# A nanobody against a BSD domain-containing protein

A phenylalanine on one of the target's helices lies against several side chains of the starting nanobody, with charged residues close by. The target is a BSD domain-containing protein from Candidatus Campbellbacteria, possibly just one domain of it.

Target sequence: MKKQMTEIKIKNFLDDIKISHDAKDFWTRIAGKLSPEEIEAFIILKKENPQDLVRAIEILMRREKALLGKDTKTLKEIFEEEKNMFKDLI

Starting nanobody: EVQLVESGGGLVQAGGSLGLSCSASGLTISFNIMGWYRQAPGKQREFVARIDNGGITDYADTVKGRFTISRDNAKNTVYLQMNSLKPEDTAVYYCSSVAATGRAYWGQGTLVTVSS

Backbone model:
């Protein structure tokens, strides 16, 4: 797969999704750090449940902000949210 | 292809210590909740420990104070240090990874046997 075509698909990935500008900017910053398998998982999630895609991206963004601010209380809250979302898996 | 590969299992005497590691390929653990589960013969798989990408940890009551989960994102590896081992800790230990998408991945397991 050509690198240029992959980068264009990643940049436009959220163009048809109702999501905040901050989340779109966040996606642009992190998408290049994802493996092909991780990108595929986001692609599948977008097809199957766009609302879950929005939640997944927003969780990652909230965690980044909490990490940068050393906000341990918020990190624990996010962890509990993820446990509730994935109760059969974690 | 995503792979989680556990290593470090073996035979150890009760009261001893053992360190497990789990190397990931095909995914970047830095975004994921990593965990350890175990399954003794004839029993259900049970939670042991988990660590999120921010370093927040959680442990089963049966292992608190004895086991420590840690991660090294640069090496794409998660660890389980097991101290003060008991015969009831005997099990196959599985590494897990759960992405923000909800996608879960499992390793094939490594056997830990604790003898009296």
């Amino acid at each position: 797969m050509k690198k240029q075509m992959t980068e264009i698909k990643i940049k436009n990935f959220l163009d048809d999704i109702k999501i905040s500008h901050d989340a779109k900017d966040f996606w642009t910053r992190i998408a290049g750090k994802l493996s092909p398998e991780e990108i595929e998982a986001f692609i599948i999630l977008k097809k199957e449940n766009p609302q879950d895609l929005v939640r997944a991206i927003e969780i990652l963004m909230r965690r980044e902000k909490a990490l940068l601010g050393k906000d341990t209380k918020t990190l624990k809250e996010i962890f509990e949210e993820e446990k509730n979302m994935f109760k059969d898996l974690i | 292809e995503v792979q989680l590969v556990e290593s470090g299992g073996g035979l150890v005497q009760a009261g001893g210590s053992l360190g497990l590691s789990c190397s990931a390929s095909g995914l970047t653990i830095s975004f994921n909740i990593m965990g350890w589960y175990r399954q003794a013969p004839g029993k259900q798989r049970e939670f042991v420990a988990r660590i999120d990408n921010g370093g927040i940890t959680d442990y089963a009551d049966t292992v608190k104070g004895r086991f420590t989960i840690s991660r090294d994102n640069a090496k794409n590896t998660v660890y389980l240090q097991m101290n003060s081992l008991k015969p009831e800790d005997t099990a196959v230990y599985y590494c897990s990874s759960v992405a923000a998408t909800g996608r879960a991945y499992w390793g094939q397991g490594t056997l830990v046997t604790v003898s009296s």

Every structure here, and every gain, loss or tie, is computed rather than measured. Residues are numbered sequentially along each chain, not by an antibody scheme. Each round makes one change to the nanobody and compares it with the baseline, the best design so far.

## The target's Leu75 to Ile90 stretch

The first round, p.Ile56Val, is predicted to bind more loosely than the baseline. Ile56 in CDR2 rests on the target's Leu75 and Phe79. Valine is one carbon shorter, but the variant cannot be placed reliably, so the cause is uncertain.

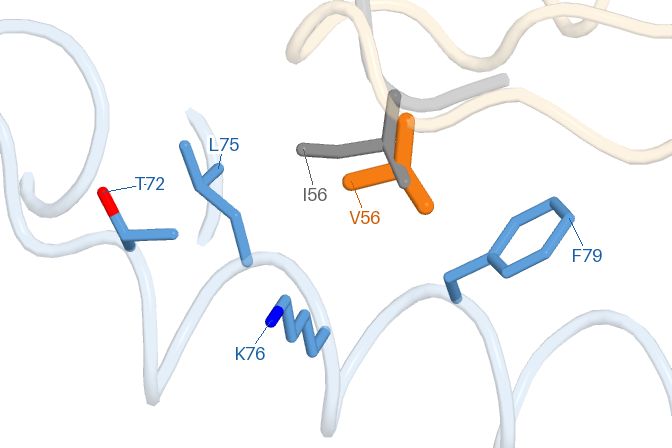
The p.Ile56Val change near target Leu75 and Phe79, with the old side chain gray, the new one orange and target residues blue. Throughout, dashed lines are the polar contacts of just the one model drawn; a bond that most other predictions lack is treated as absent in the text.

Next, p.Val98Asn is examined, and it diminishes predicted binding. Val98 in CDR3 sits against the target's Phe86 and Ile90. No dependable complex emerges for asparagine, whose polar amide probably suits these oily neighbours poorly.

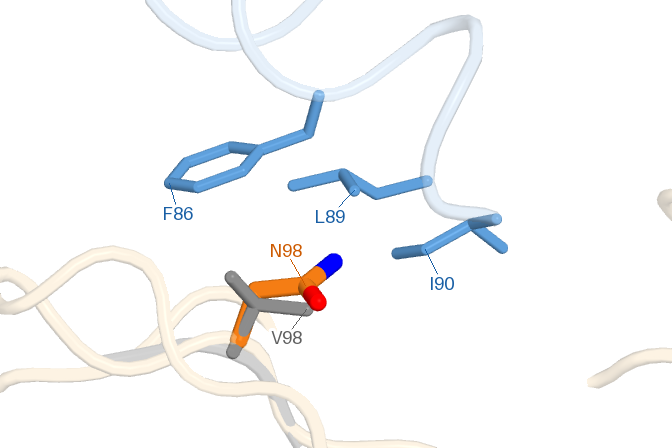
The p.Val98Asn change with target Phe86, Leu89 and Ile90.

The p.Arg50Lys variant is modelled as a much worse binder. Arg50 in CDR2 lies on the target's Phe79 and Lys83, despite sharing the latter's charge. Lysine keeps that charge but lacks arginine's flat guanidinium group, which may matter, though the variant's placement is unresolved.

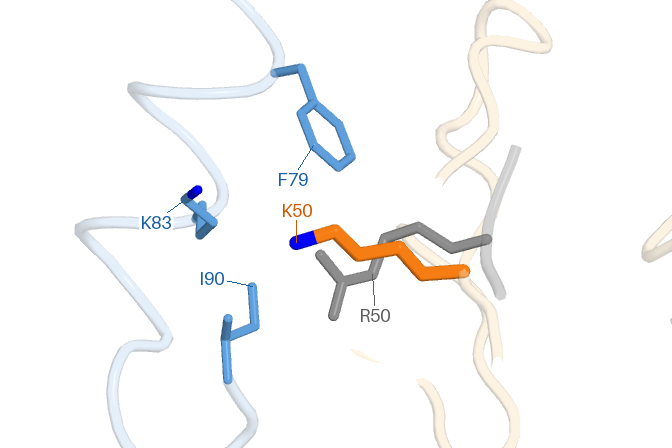
The p.Arg50Lys change with target Phe79, Lys83 and Ile90.

## The margins of CDR1 and CDR3

When p.Ser30Glu is applied, predicted binding strengthens greatly. Ser30 in CDR1 has no lasting contact, whereas glutamate forms a salt bridge with the target's Lys33. The binder's Thr28 also gains a hydrogen bond to that lysine's backbone, while the binder's Ile33 leaves target Phe79. The new polar contacts plausibly anchor the loop, and Glu30 joins the baseline.

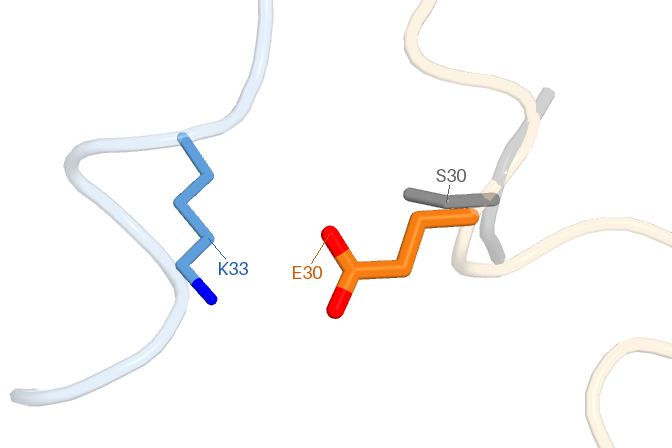
The p.Ser30Glu change with target Lys33.

With p.Ala104Asp, computed affinity falls sharply. Ala104 in CDR3 only grazes the target's Leu89, and the aspartate variant finds no convincing fit. A charge beside leucine may be costly to strip of water.

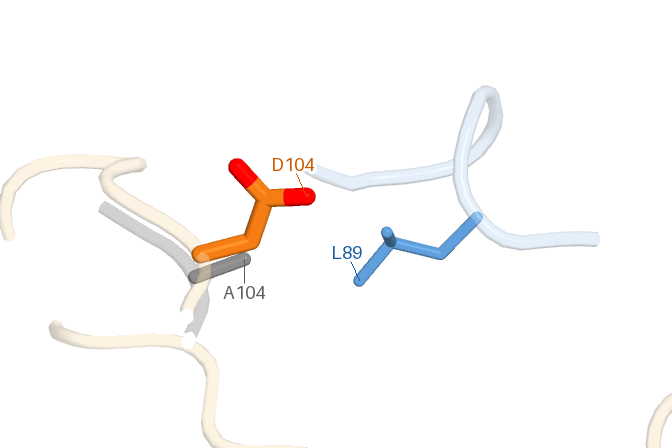
The p.Ala104Asp change with target Leu89.

## CDR2 facing Phe79 and Arg63

The p.Arg50Trp variant is expected to be looser than the baseline. Arginine here touches the target's Phe79 and sits near the like-charged Lys83. Tryptophan removes that repulsion and lies against Phe79, Lys83 and Ile90, while the binder's Ile33 regains Phe79. These added contacts leave the decline unexplained.

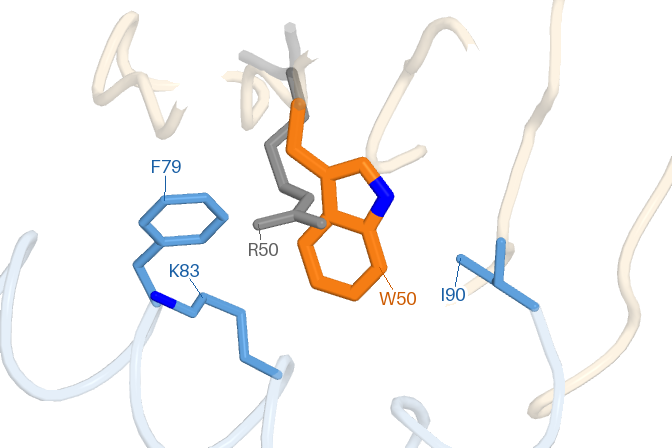
The p.Arg50Trp change with target Phe79, Lys83 and Ile90.

Reversing the charge with p.Arg50Asp also reduces predicted binding. Aspartate keeps contact with target Phe79 and forms a salt bridge with Lys83. The binder's Ile33 returns to Phe79, its Asp58 leaves that ring, and its Asp52 is no longer near the like-charged target Glu82. An attractive charge pair is apparently not enough to replace arginine.

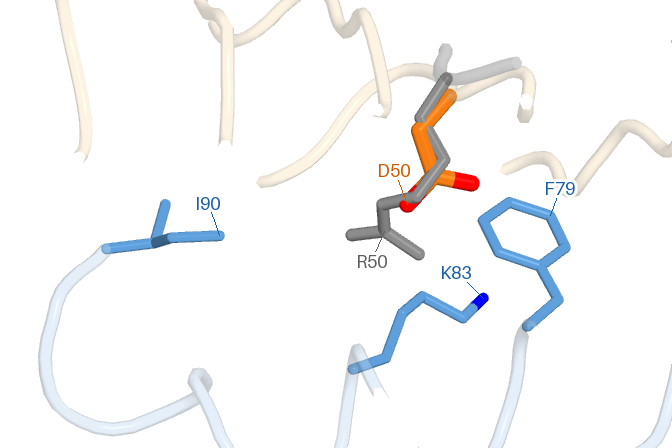
The p.Arg50Asp change with target Phe79, Lys83 and Ile90.

The p.Asn53Trp round gives a far poorer predicted binder. Asn53 in CDR2 leans on the target's Arg63. Tryptophan spreads across Leu60, Arg63 and Glu64, and the bridge from binder Glu30 to target Lys33 disappears. The bulky ring may disturb how the nanobody sits.

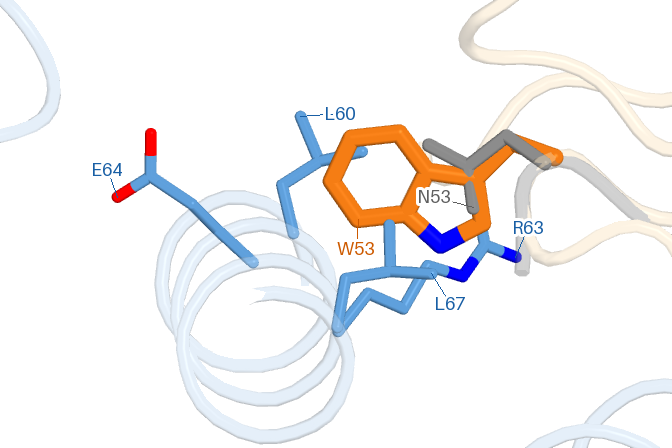
The p.Asn53Trp change with target Leu60, Arg63 and Glu64.

## Around the three binding loops

With p.Thr28Val, binding is expected to weaken. Thr28 in CDR1 hydrogen-bonds to the target's Glu38 and to the backbone of target Lys33. Valine is similar in shape but has no hydroxyl, and only its backbone bond to Glu38 survives. This suggests that the hydroxyl is what counts.

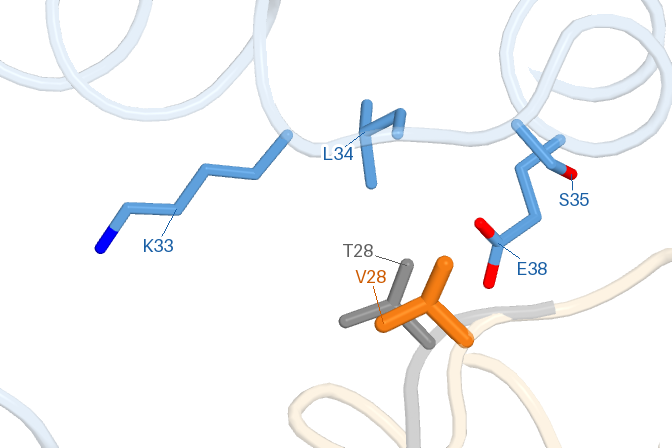
The p.Thr28Val change with target Lys33 and Glu38.

Computed affinity drops steeply with p.Gly54Lys. Gly54 in CDR2 brushes the target's Arg63, Leu67 and Leu75, and the lysine variant has no trustworthy docked position. A long, positive side chain could crowd this spot or repel Arg63.

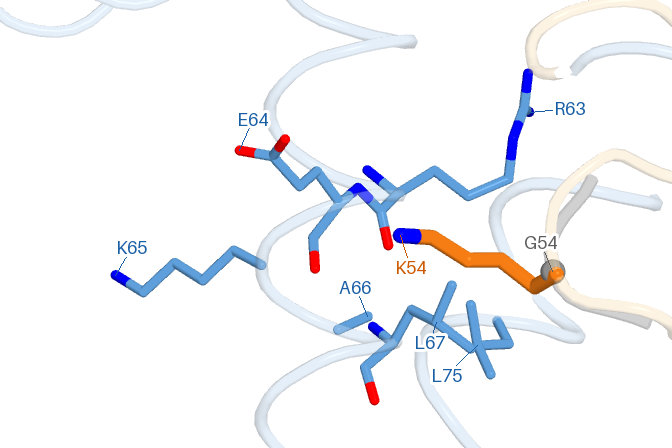
The p.Gly54Lys variant laid onto the earlier design's pose, with target Arg63, Leu67 and Leu75.

The p.Tyr105Phe variant is likely to bind far more loosely. Tyr105 in CDR3 just reaches the target's Glu37, while phenylalanine, lacking the hydroxyl, holds no consistent contact. So faint a contact does little to explain so large an effect.

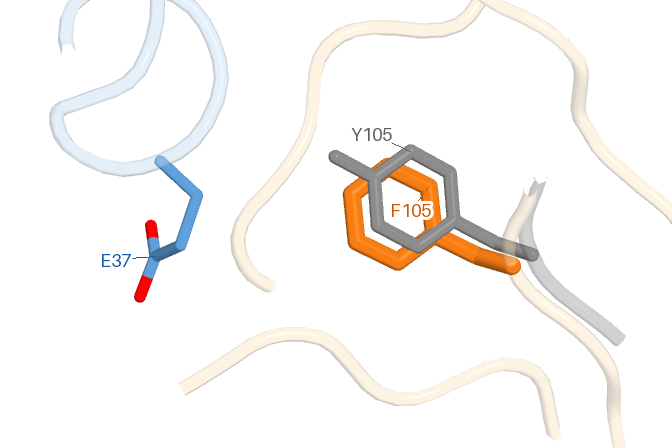
The p.Tyr105Phe change with target Glu37.

Here p.Thr101Trp is examined, and predicted binding is greatly diminished. Thr101 in CDR3 nestles among the target's Ala41, Phe42 and Leu45. Tryptophan touches Glu38 and Phe42 instead, and the binder's Ala100 loses target Ala56. The space seems too small for the ring.

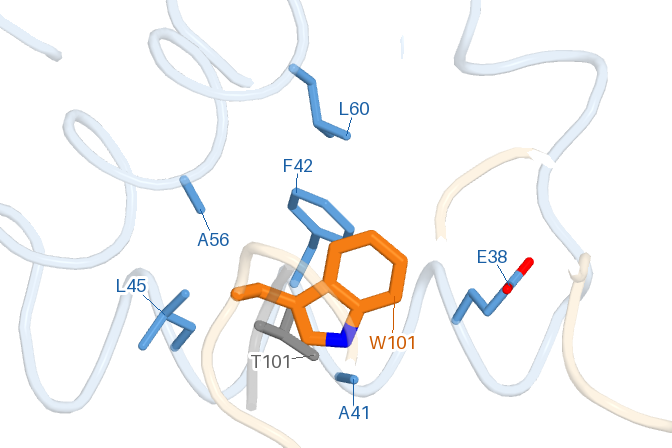
The p.Thr101Trp change with target Glu38, Ala41, Phe42, Leu45 and Ala56.

The p.Arg50Gln variant is computed to be a much worse binder. Glutamine removes the like charge near the target's Lys83, but yields no well-defined complex. Positive, aromatic, negative and neutral polar replacements all fall short, hinting that arginine's particular shape and chemistry matter beside target Phe79.

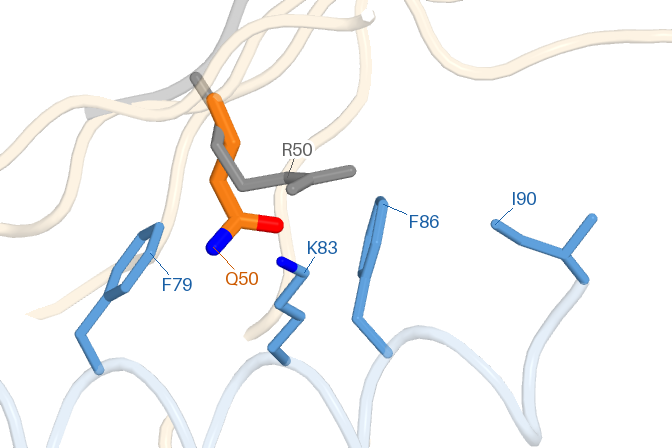
The p.Arg50Gln change with target Phe79, Lys83, Phe86 and Ile90.

Applying p.Leu27Asn is predicted to weaken binding substantially. Leu27 in CDR1 presses against the target's Glu38, and the asparagine variant's position is uncertain. Leucine may supply nonpolar contact or support the loop's shape in a way an amide cannot.

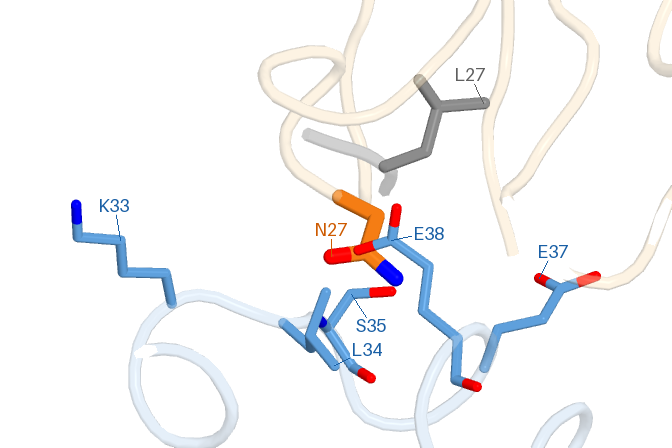
The p.Leu27Asn variant laid onto the earlier design's pose, with target Leu34, Ser35 and Glu38.

With p.Asn32Ile, modelled affinity is far lower. Asn32 in CDR1 only skims the target's Glu38, and isoleucine produces no credible arrangement. The contacts offer little explanation, though a branched, nonpolar residue might distort the loop.

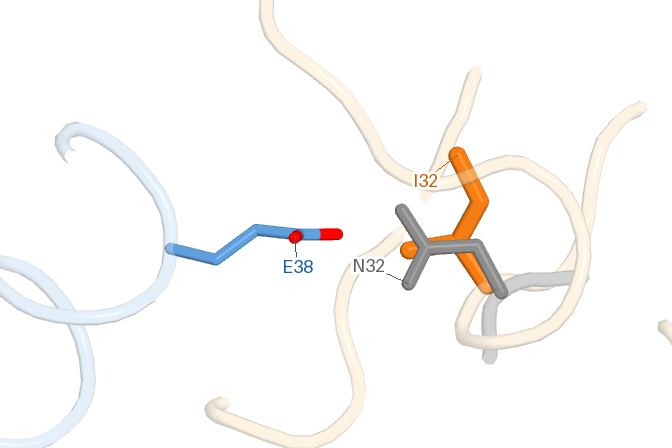
The p.Asn32Ile change with target Glu38.

## CDR2 beside Leu67 and Leu75

The p.Asn53Gly variant is predicted to bind far more tightly and becomes the baseline. Where asparagine leans on the target's Arg63, glycine only lightly meets Arg63 and Leu67. Binder Glu30 and Thr28 both lose their bonds to target Lys33, so the contacts do not explain the gain. Given the tryptophan result, less bulk or more backbone freedom may let CDR2 settle better. The Lys33 salt bridge vanishes in both variants, so its loss alone cannot decide the outcome.

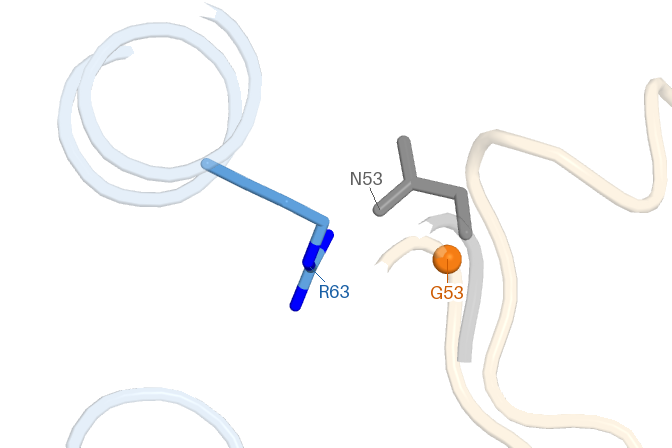
The p.Asn53Gly change with target Arg63.

With p.Ile56Gly, predicted binding is essentially unaffected, and the baseline keeps isoleucine. Ile56 now covers the target's Leu75, Lys76 and Phe79. Glycine scarcely reaches Phe79, but the binder's Asp52 gains a salt bridge with target Arg63, which may compensate. Valine did worse on an earlier baseline, so size alone does not explain this position.

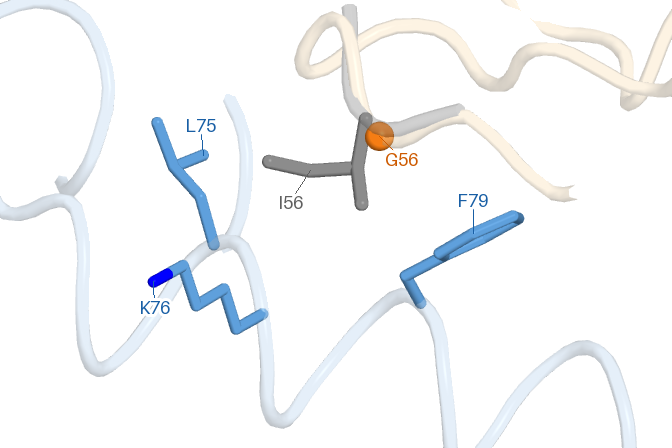
The p.Ile56Gly change with target Leu75, Lys76 and Phe79.

## What the target asks of a binder

The best design carries p.Ser30Glu + p.Asn53Gly. It is predicted to bind far better than the start, with a confidently modelled interface.

Final nanobody: EVQLVESGGGLVQAGGSLGLSCSASGLTIEFNIMGWYRQAPGKQREFVARIDGGGITDYADTVKGRFTISRDNAKNTVYLQMNSLKPEDTAVYYCSSVAATGRAYWGQGTLVTVSS

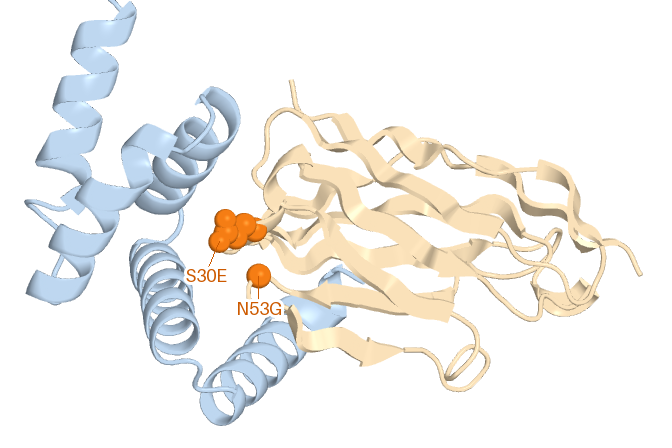
The final complex, with the target pale blue, the binder pale orange and the side chains that differ from the start as orange spheres.

Along the target's Phe79 stretch, the predictions favor binder Arg50, accompanied by Asp58, which pairs with target Lys83. Position 56 is less clear, accepting isoleucine or glycine. Near target Arg63, they favor glycine at binder positions 53 and 54.

In CDR3, they favor compact, uncharged residues: Val98 on target Phe86, Ala100 on target Ala56 and Leu60, Thr101 among target Ala41, Phe42 and Leu45, and alanine at 104. Tyr105 is preferred with its hydroxyl.

In CDR1, they favor Leu27 and the hydrogen-bonding Thr28 against target Glu38, along with Asn32. Glu30 helps when introduced, although its salt bridge is absent from the final model.

The predictions discourage bulky side chains at binder positions 53, 54 and 101, an amide at 27 or 98, and a negative charge at 104. They also caution against judging a change by added contacts, since tryptophan at 50 or 53 touches more of the target yet is expected to bind less well.